The starting design is a nanobody (VHH) modelled against Universal stress protein G from Vibrionales, with its three CDRs lying across two helices and the neighbouring loops. Every structure and outcome here is computed, and none rests on a binding measurement.

Target sequence: MSLNRILMPVDLAYPEVVKREVEMALKLISENGVIDMLYVDDARVHHSMVPTVSGSTFSDKHLSVFDSVQTMLEELVPRPHRGKSIIRNGIVFDEVVIQAKQSNADAIVMASAKPKFRSYLLGSNAAKVVRHAHCSVFVVR

Starting nanobody: QVQLQESGGGLVQPGGSLRLSCAASGTDFRLLIAGWYRQAPGKERELVASIIGADYKYYAESVEGRFTISRDNVKNTLYLQMNSLKPEDTAMYYCRDYIRESWGQGTQVTVSS

Predicted complex (target, then binder):
Amino acid sequence: MSLNRILMPVDLAYPEVVKREVEMALKLISENGVIDMLYVDDARVHHSMVPTVSGSTFSDKHLSVFDSVQTMLEELVPRPHRGKSIIRNGIVFDEVVIQAKQSNADAIVMASAKPKFRSYLLGSNAAKVVRHAHCSVFVVR
Amino acid sequence: QVQLQESGGGLVQPGGSLRLSCAASGTDFRLLIAGWYRQAPGKERELVASIIGADYKYYAESVEGRFTISRDNVKNTLYLQMNSLKPEDTAMYYCRDYIRESWGQGTQVTVSS
């Protein structure tokens, strides 16, 4: 099995978790494979961390979020494996599943839970992605 | 450890302010993905604030509006401005560089009358 395209949902509030996702993805990825980072902006989800950005418009927020995902991709992923930085709006698990299909991802690599929960518990988004994805899902603890 | 050095902690009255600094030494790295954590006695270390890239910042709900994270790329220093301090903010505060996976040794903040 060759993992040529990994979709990686990321939570910008928890860079340490993203770092662990990247470390595992790099162990799994094929020599010429790429990692696409996906951030889903779900306005209905309560966040334990509150984002703050410079500027005052939705366009400024979107650009700042894109720059942040791009920064993570560039700083955490070696250049040969860098894919796309993708921003979506919607329900997290739905957008992850949809994007994996649209990108023809060979696998999804995502966190199991938020850092404030015990790592053995499967968070609701991870559980729903595992249930509904059309490709392999690797859940990082 | 010695690569990140926190400073600026101390004893302060409720409602007071402190500014924490985290100086990165030994290398020229810009702390592009970095944050502040705290640990109160008997509790787990928790994320307080983080900064990604130029100015994308995240705050714990408990400190939002009172704390400000910032970075000086020339000095390679991460800051945490803490205003309207409360007794529950009492903790050891740690700097984290996510790229290099480095921690500082911590600086104590004590908020007490």
């Amino acid at each position: 099995m060759s993992l040529n395209r990994i979709l990686m949902p990321v939570d910008l509030a928890y860079p340490e978790v993203v770092k662990r996702e990247v470390e595992m993805a790099l162990k799994l990825i094929s020599e010429n494979g790429v990692i696409d980072m996906l951030y889903v902006d779900d306005a209905r989800v309560h966040h334990s961390m509150v984002p703050t950005v410079s500027g005052s418009t939705f366009s400024d927020k979107h650009l700042s979020v894109f720059d942040s995902v791009q920064t993570m991709l560039e700083e955490l992923v070696p250049r040969p494996h860098r894919g796309k930085s993708i921003i979506r709006n919607g329900i997290v698990f739905d957008e992850v599943v949809i994007q994996a299909k649209q990108s023809n991802a060979d696998a999804i690599v995502m966190a199991s839970a938020k850092p404030k929960f015990r790592s053995y518990l499967l968070g609701s988004n991870a559980a729903k992605v595992v249930r509904h994805a059309h490709c392999s899902v690797f859940v990082v603890r | 450890q010695v690569q990140l050095q926190e400073s600026g902690g101390g004893l302060v009255q409720p409602g007071g302010s402190l500014r924490l600094s985290c100086a990165a030494s030994g290398t020229d790295f810009r702390l592009l993905i970095a944050g502040w954590y705290r640990q109160a006695p008997g509790k787990e270390r928790e994320l307080v604030a983080s900064i990604i890239g130029a100015d994308y910042k995240y705050y714990a709900e408990s400190v939002e509006g009172r704390f400000t994270i910032s970075r000086d790329n020339v000095k390679n220093t991460l800051y945490l401005q803490m205003n309207s301090l409360k007794p529950e903010d009492t903790a050891m505060y740690y700097c984290r560089d996510y790229i290099r996976e480095s921690w500082g040794q911590g600086t104590q903040v004590t908020v007490s009358s």

Numbering is sequential along each chain and follows no antibody scheme. The binder's I33 and I52 sit on a hydrophobic patch around target P15 and M72. Further along CDR2, Y56 and Y58 cover target L12 and reach the stretch around P51. In CDR3, Y98 lies against target P15 and E16, I99 against E75, and E101 against K19.

## Variant 1: I52D/Y58S

I52D/Y58S gives a large predicted loss. In the parent sequence, I52 touches target L12, P15, S68, T71 and M72, while Y58 covers L12, A13, M49 and P51. The variant cannot be placed reliably. Putting a carboxylate on a largely nonpolar patch is probably costly, though removing the ring at 58 may matter too.

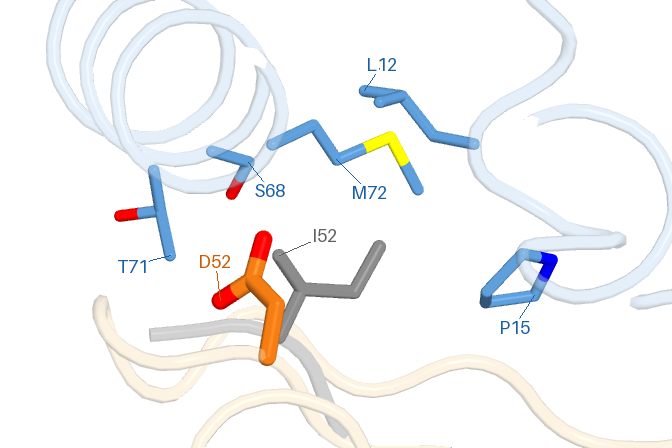
I52D laid onto the parent's pose, with the old side chain gray, the new one orange, and target L12, P15, S68, T71 and M72 blue. Each close-up shows one of several predicted models, with close polar atoms joined by dashes; the text goes by what most predictions agree on, which may be fewer bonds.

## Variant 2: L32R/Y58H

With L32R/Y58H, predicted binding is stronger, and both mutations enter the parent sequence. In CDR1, R32 keeps the leucine's contact with target E75 and adds a hydrogen bond to T71. The smaller H58 retains only target A13. Nearby, binder A54 gains a backbone hydrogen bond to target D67, and binder Y59 leaves target T52. The new polar contacts may outweigh the lost packing, but neither mutation can be credited alone.

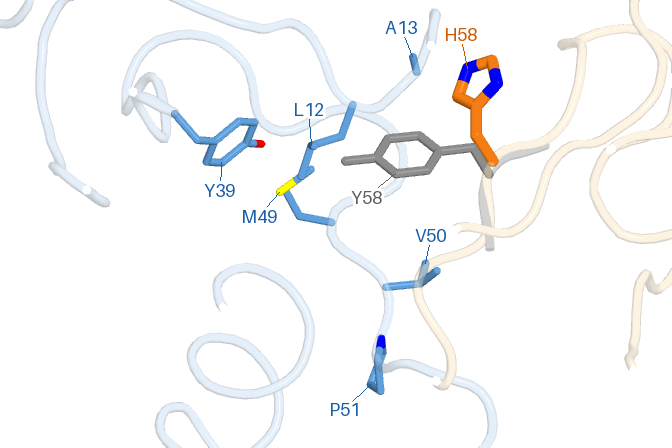
Y58H beside target L12, A13, M49 and P51.

## Variant 3: K57M/I99K

K57M/I99K leaves predicted binding about the same, so the parent sequence stays. Neither residue at 57 holds a lasting target contact. K99 still lies against target E75, adding a salt bridge to it and a backbone hydrogen bond to K19. Binder R96 also pairs with target E16, while Y56 loses target V65. The added charge pairs bring no clear benefit, perhaps because they only repay the cost of shedding water.

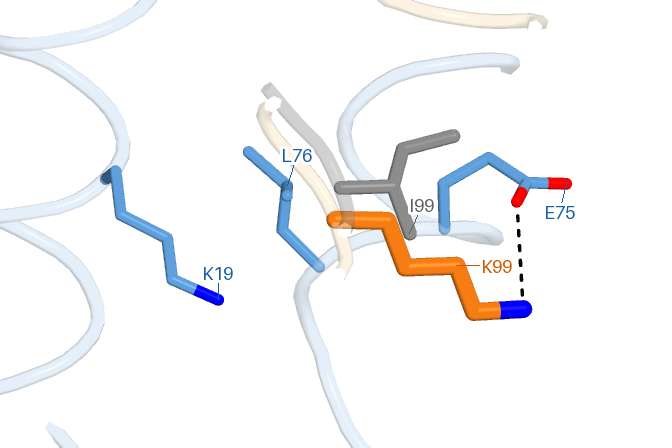
I99K with target K19, E75 and L76.

## Variant 4: I52P/Y56R

Predicted binding is much weaker for I52P/Y56R, and no dependable pose emerges. The parent's I52 fills the hydrophobic patch, and its Y56 rests on target L12, V65 and S68. Proline may distort CDR2, and arginine would bring charge to a mostly nonpolar surface.

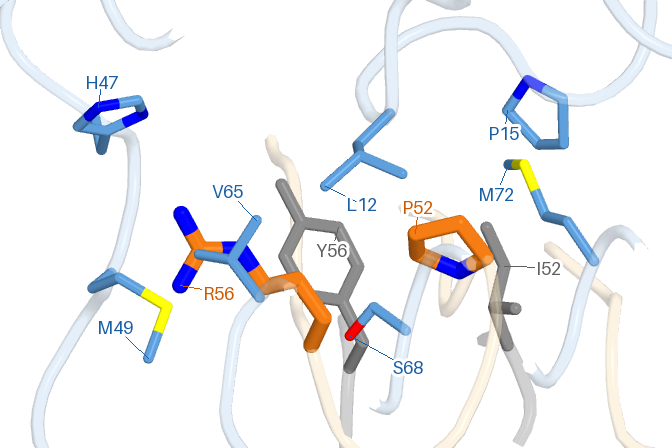
I52P and Y56R near target L12, P15, V65, S68 and M72.

## Variant 5: I52V/E101D

I52V/E101D brings a predicted gain and becomes the parent sequence. V52 touches only target S68 and M72, but gains a backbone hydrogen bond to S68, which binder Y56 stops touching. Where E101 rested on target K19 near the like-charged E23, D101 makes a salt bridge with K19. Binder R96 now pairs with target E16, and Y98 makes a backbone hydrogen bond to target K19. Each side chain is a carbon shorter, which may let the loops settle into better polar geometry.

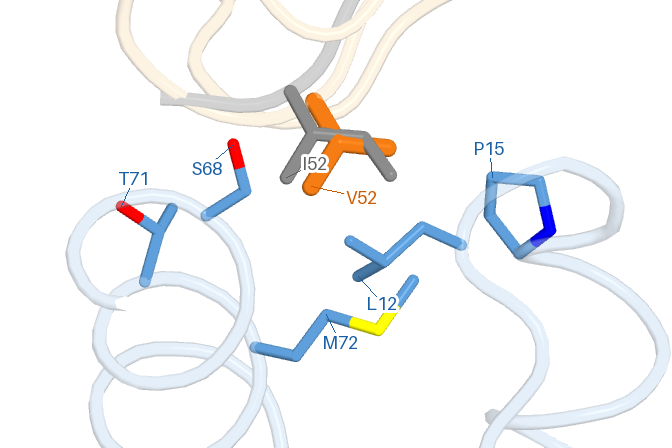
I52V among target L12, P15, S68, T71 and M72.

## Variant 6: I33W/Y56L

I33W/Y56L produces a large predicted loss. W33 keeps target P15, M72 and L76 and trades T71 for V18, while L56 keeps target L12 and adds S68. The nanobody shifts, separating its V52 from target M72 and its Y98 from target E16, and breaking D101's salt bridge with target K19. The bulky indole may be levering the interface apart, although Y56L could contribute.

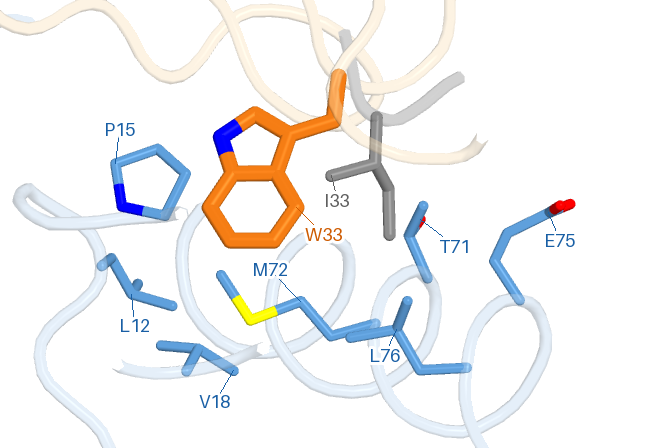
I33W with target P15, V18, T71, M72 and L76.

## Variant 7: F29V/I99V

Predicted binding is stronger with F29V/I99V, and both mutations are carried forward. Position 29 has no persistent target contact before or after. V99 stays on target E75 and adds a backbone hydrogen bond to K19. Binder R32 and I33 both release target T71, and I33 picks up E75. Valine may let CDR3 sit closer, but K99 made the same hydrogen bond without a gain, so an indirect effect of F29V remains possible.

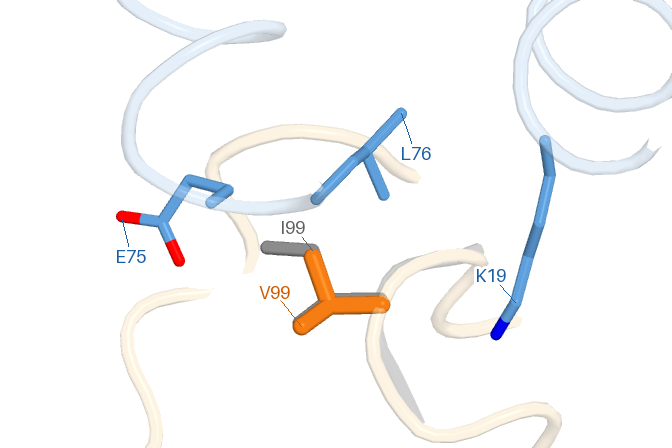
I99V beside target K19, E75 and L76.

## Variant 8: I33T/D101E

For I33T/D101E, predicted binding is far weaker. T33 keeps target P15 and hydrogen-bonds to E75, but gives up M72 and L76. E101 touches target K19 without the salt bridge. Binder R96 also loses its bridge to target E16, and R32 comes off target E75. One hydrogen bond seems poor compensation for the lost nonpolar packing and charge pairs.

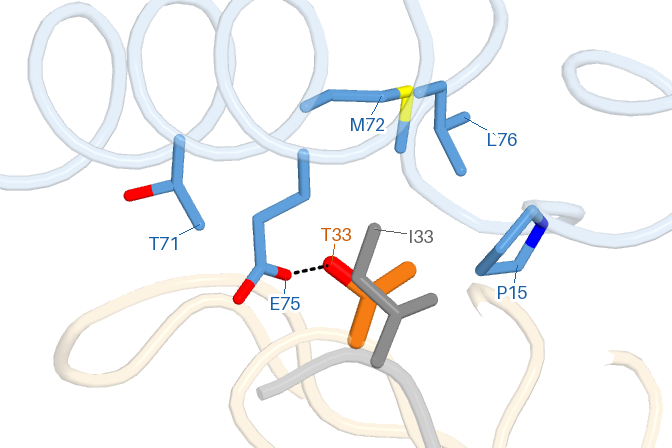
I33T with target P15, M72, E75 and L76.

## Variant 9: Y56F/Y98F

Y56F/Y98F is essentially neutral for predicted binding and is not kept. F56 still rests on target L12, and F98 preserves the contacts with target P15 and E16 and the backbone hydrogen bond to K19. The rings appear to do the work, with little need for either hydroxyl.

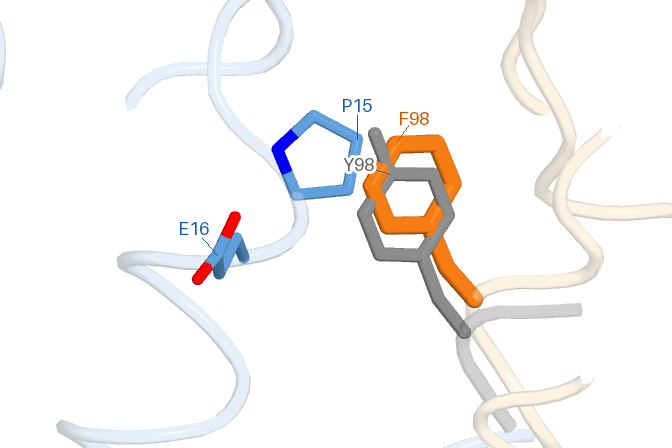
Y98F against target P15 and E16.

## Variant 10: V52I/Y98Q

V52I/Y98Q makes predicted binding weaker. I52 recovers target L12, P15 and T71 but loses the backbone hydrogen bond to S68. Q98 holds only target P15, giving up E16 and the hydrogen bond to K19. Broader packing at 52 does not rescue the pair, which suggests that the ring at 98 or the backbone bonds matter more.

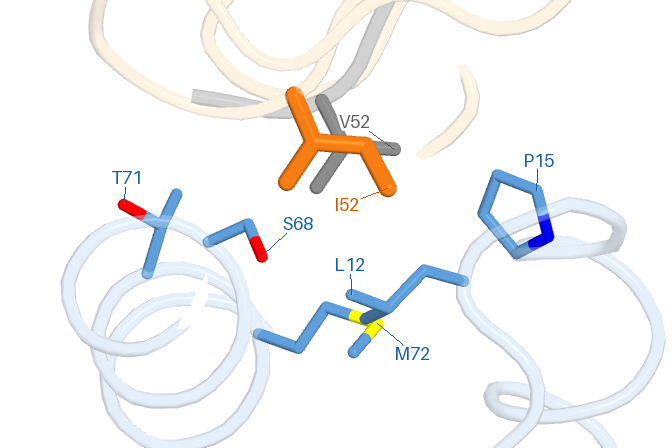
V52I among target L12, P15, S68, T71 and M72.

## Variant 11: H58V/V99Y

A large predicted loss follows H58V/V99Y. V58 keeps target A13 and adds M49, while Y99 stays on target E75 but loses the backbone hydrogen bond to K19. The pose moves, returning binder R32 and I33 to target T71. Since isoleucine, lysine and valine are all accommodated at 99, a rigid ring may be too broad there, though H58V is not tested separately.

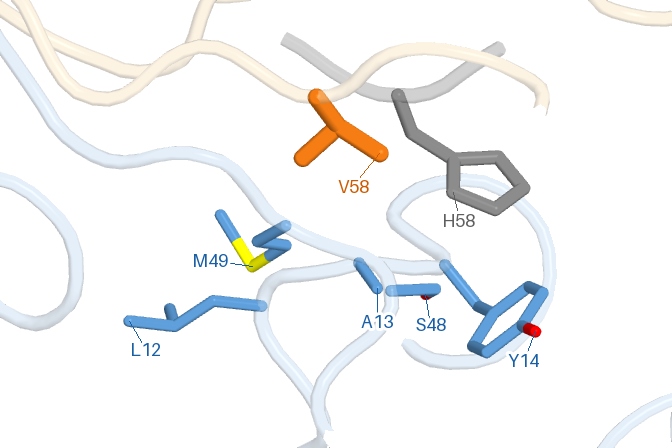
H58V near target L12, A13, Y14 and M49.

## Variant 12: Y98G/D101W

Predicted binding becomes much weaker with Y98G/D101W. Glycine removes the ring that covered target P15 and E16 and only grazes K19 and L76. W101 lies on target E16 and K19 but cannot replace the aspartate's salt bridge. Both changes plausibly loosen CDR3's hold.

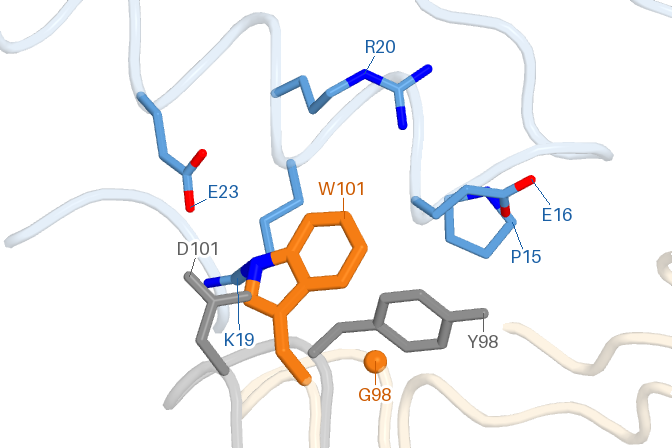
Y98G and D101W with target P15, E16, K19 and E23.

## Variant 13: I33F/D101E

I33F/D101E results in a large predicted loss. F33 keeps target P15, M72 and L76, but both it and binder R32 lose target E75, with R32 hydrogen-bonding to T71 instead. E101 retains the salt bridge to target K19 this time. These modest changes do not fully explain the loss, though the ring may fit poorly at 33.

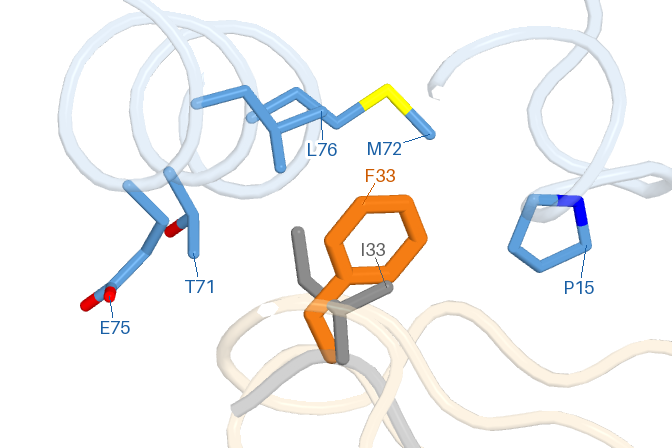
I33F beside target P15, M72, E75 and L76.

## Variant 14: G53F/R96K

With G53F/R96K, predicted binding is little changed, and the parent sequence stands. G53 only skims the target, whereas F53 makes backbone hydrogen bonds to target S68 and T71. Binder R32 gains a hydrogen bond to target T71 and a salt bridge with E75. In exchange, K96 loses the arginine's bridge to target E16, and A54 its bond to target D67. The changes appear to cancel.

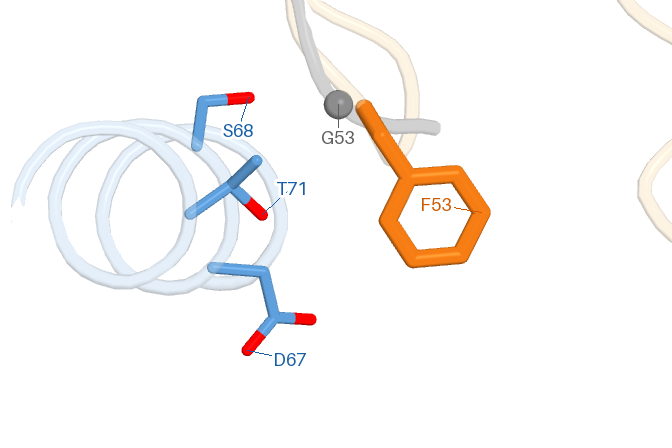
G53F with target D67, S68 and T71.

## Variant 15: V52S/Y56L

V52S/Y56L leaves predicted binding far weaker, with no trustworthy pose to inspect. Serine removes the nonpolar side chain that met target S68 and M72, and leucine replaces the ring on target L12. Either could undermine the seating of CDR2.

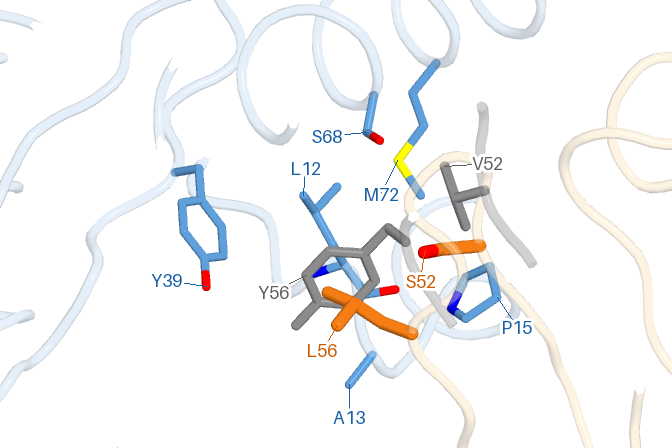
V52S and Y56L near target L12, P15, S68 and M72.

## What this target wants

The best design is variant 7, which carries F29V/L32R/I52V/Y58H/I99V/E101D. Its predicted binding is much stronger than that of the starting design, and its interface is modelled with confidence.

Final nanobody: QVQLQESGGGLVQPGGSLRLSCAASGTDVRLRIAGWYRQAPGKERELVASIVGADYKHYAESVEGRFTISRDNVKNTLYLQMNSLKPEDTAMYYCRDYVRDSWGQGTQVTVSS

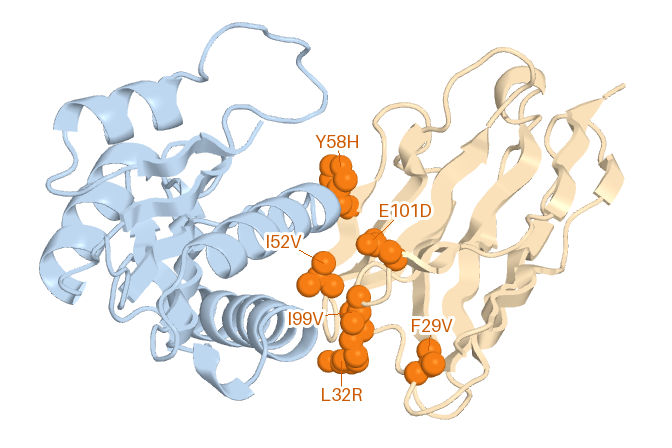
The final complex, with the target pale blue, the binder pale orange, and side chains that differ from the start as orange spheres.

The predictions favor a compact aliphatic centre, with binder I33 on target P15, M72, E75 and L76, and V52 on target S68 and M72. Aromatic rings flank it, at binder 56 over target L12 and at 98 over target P15 and E16, where tyrosine and phenylalanine serve about equally. Histidine at 58 and valine at 99 fit alongside, and backbone hydrogen bonds tie CDR2 to target D67 and S68 and CDR3 to target K19.

Around the rim, the favored design matches the target's charges. Binder D101 pairs with target K19, R96 with target E16, and R30 with target E75, against which binder R32 also rests. Framework Y37 adds a hydrogen bond to target E16. Further charge pairs do not necessarily help.

The predictions disfavor polar residues or proline at binder 52, aromatics or threonine at 33, loss of the ring at 56 or 98, tyrosine at 99, and replacing the aspartate at 101. Because every mutation comes with a partner, these preferences are inferences from pairs, firmest where several variants agree.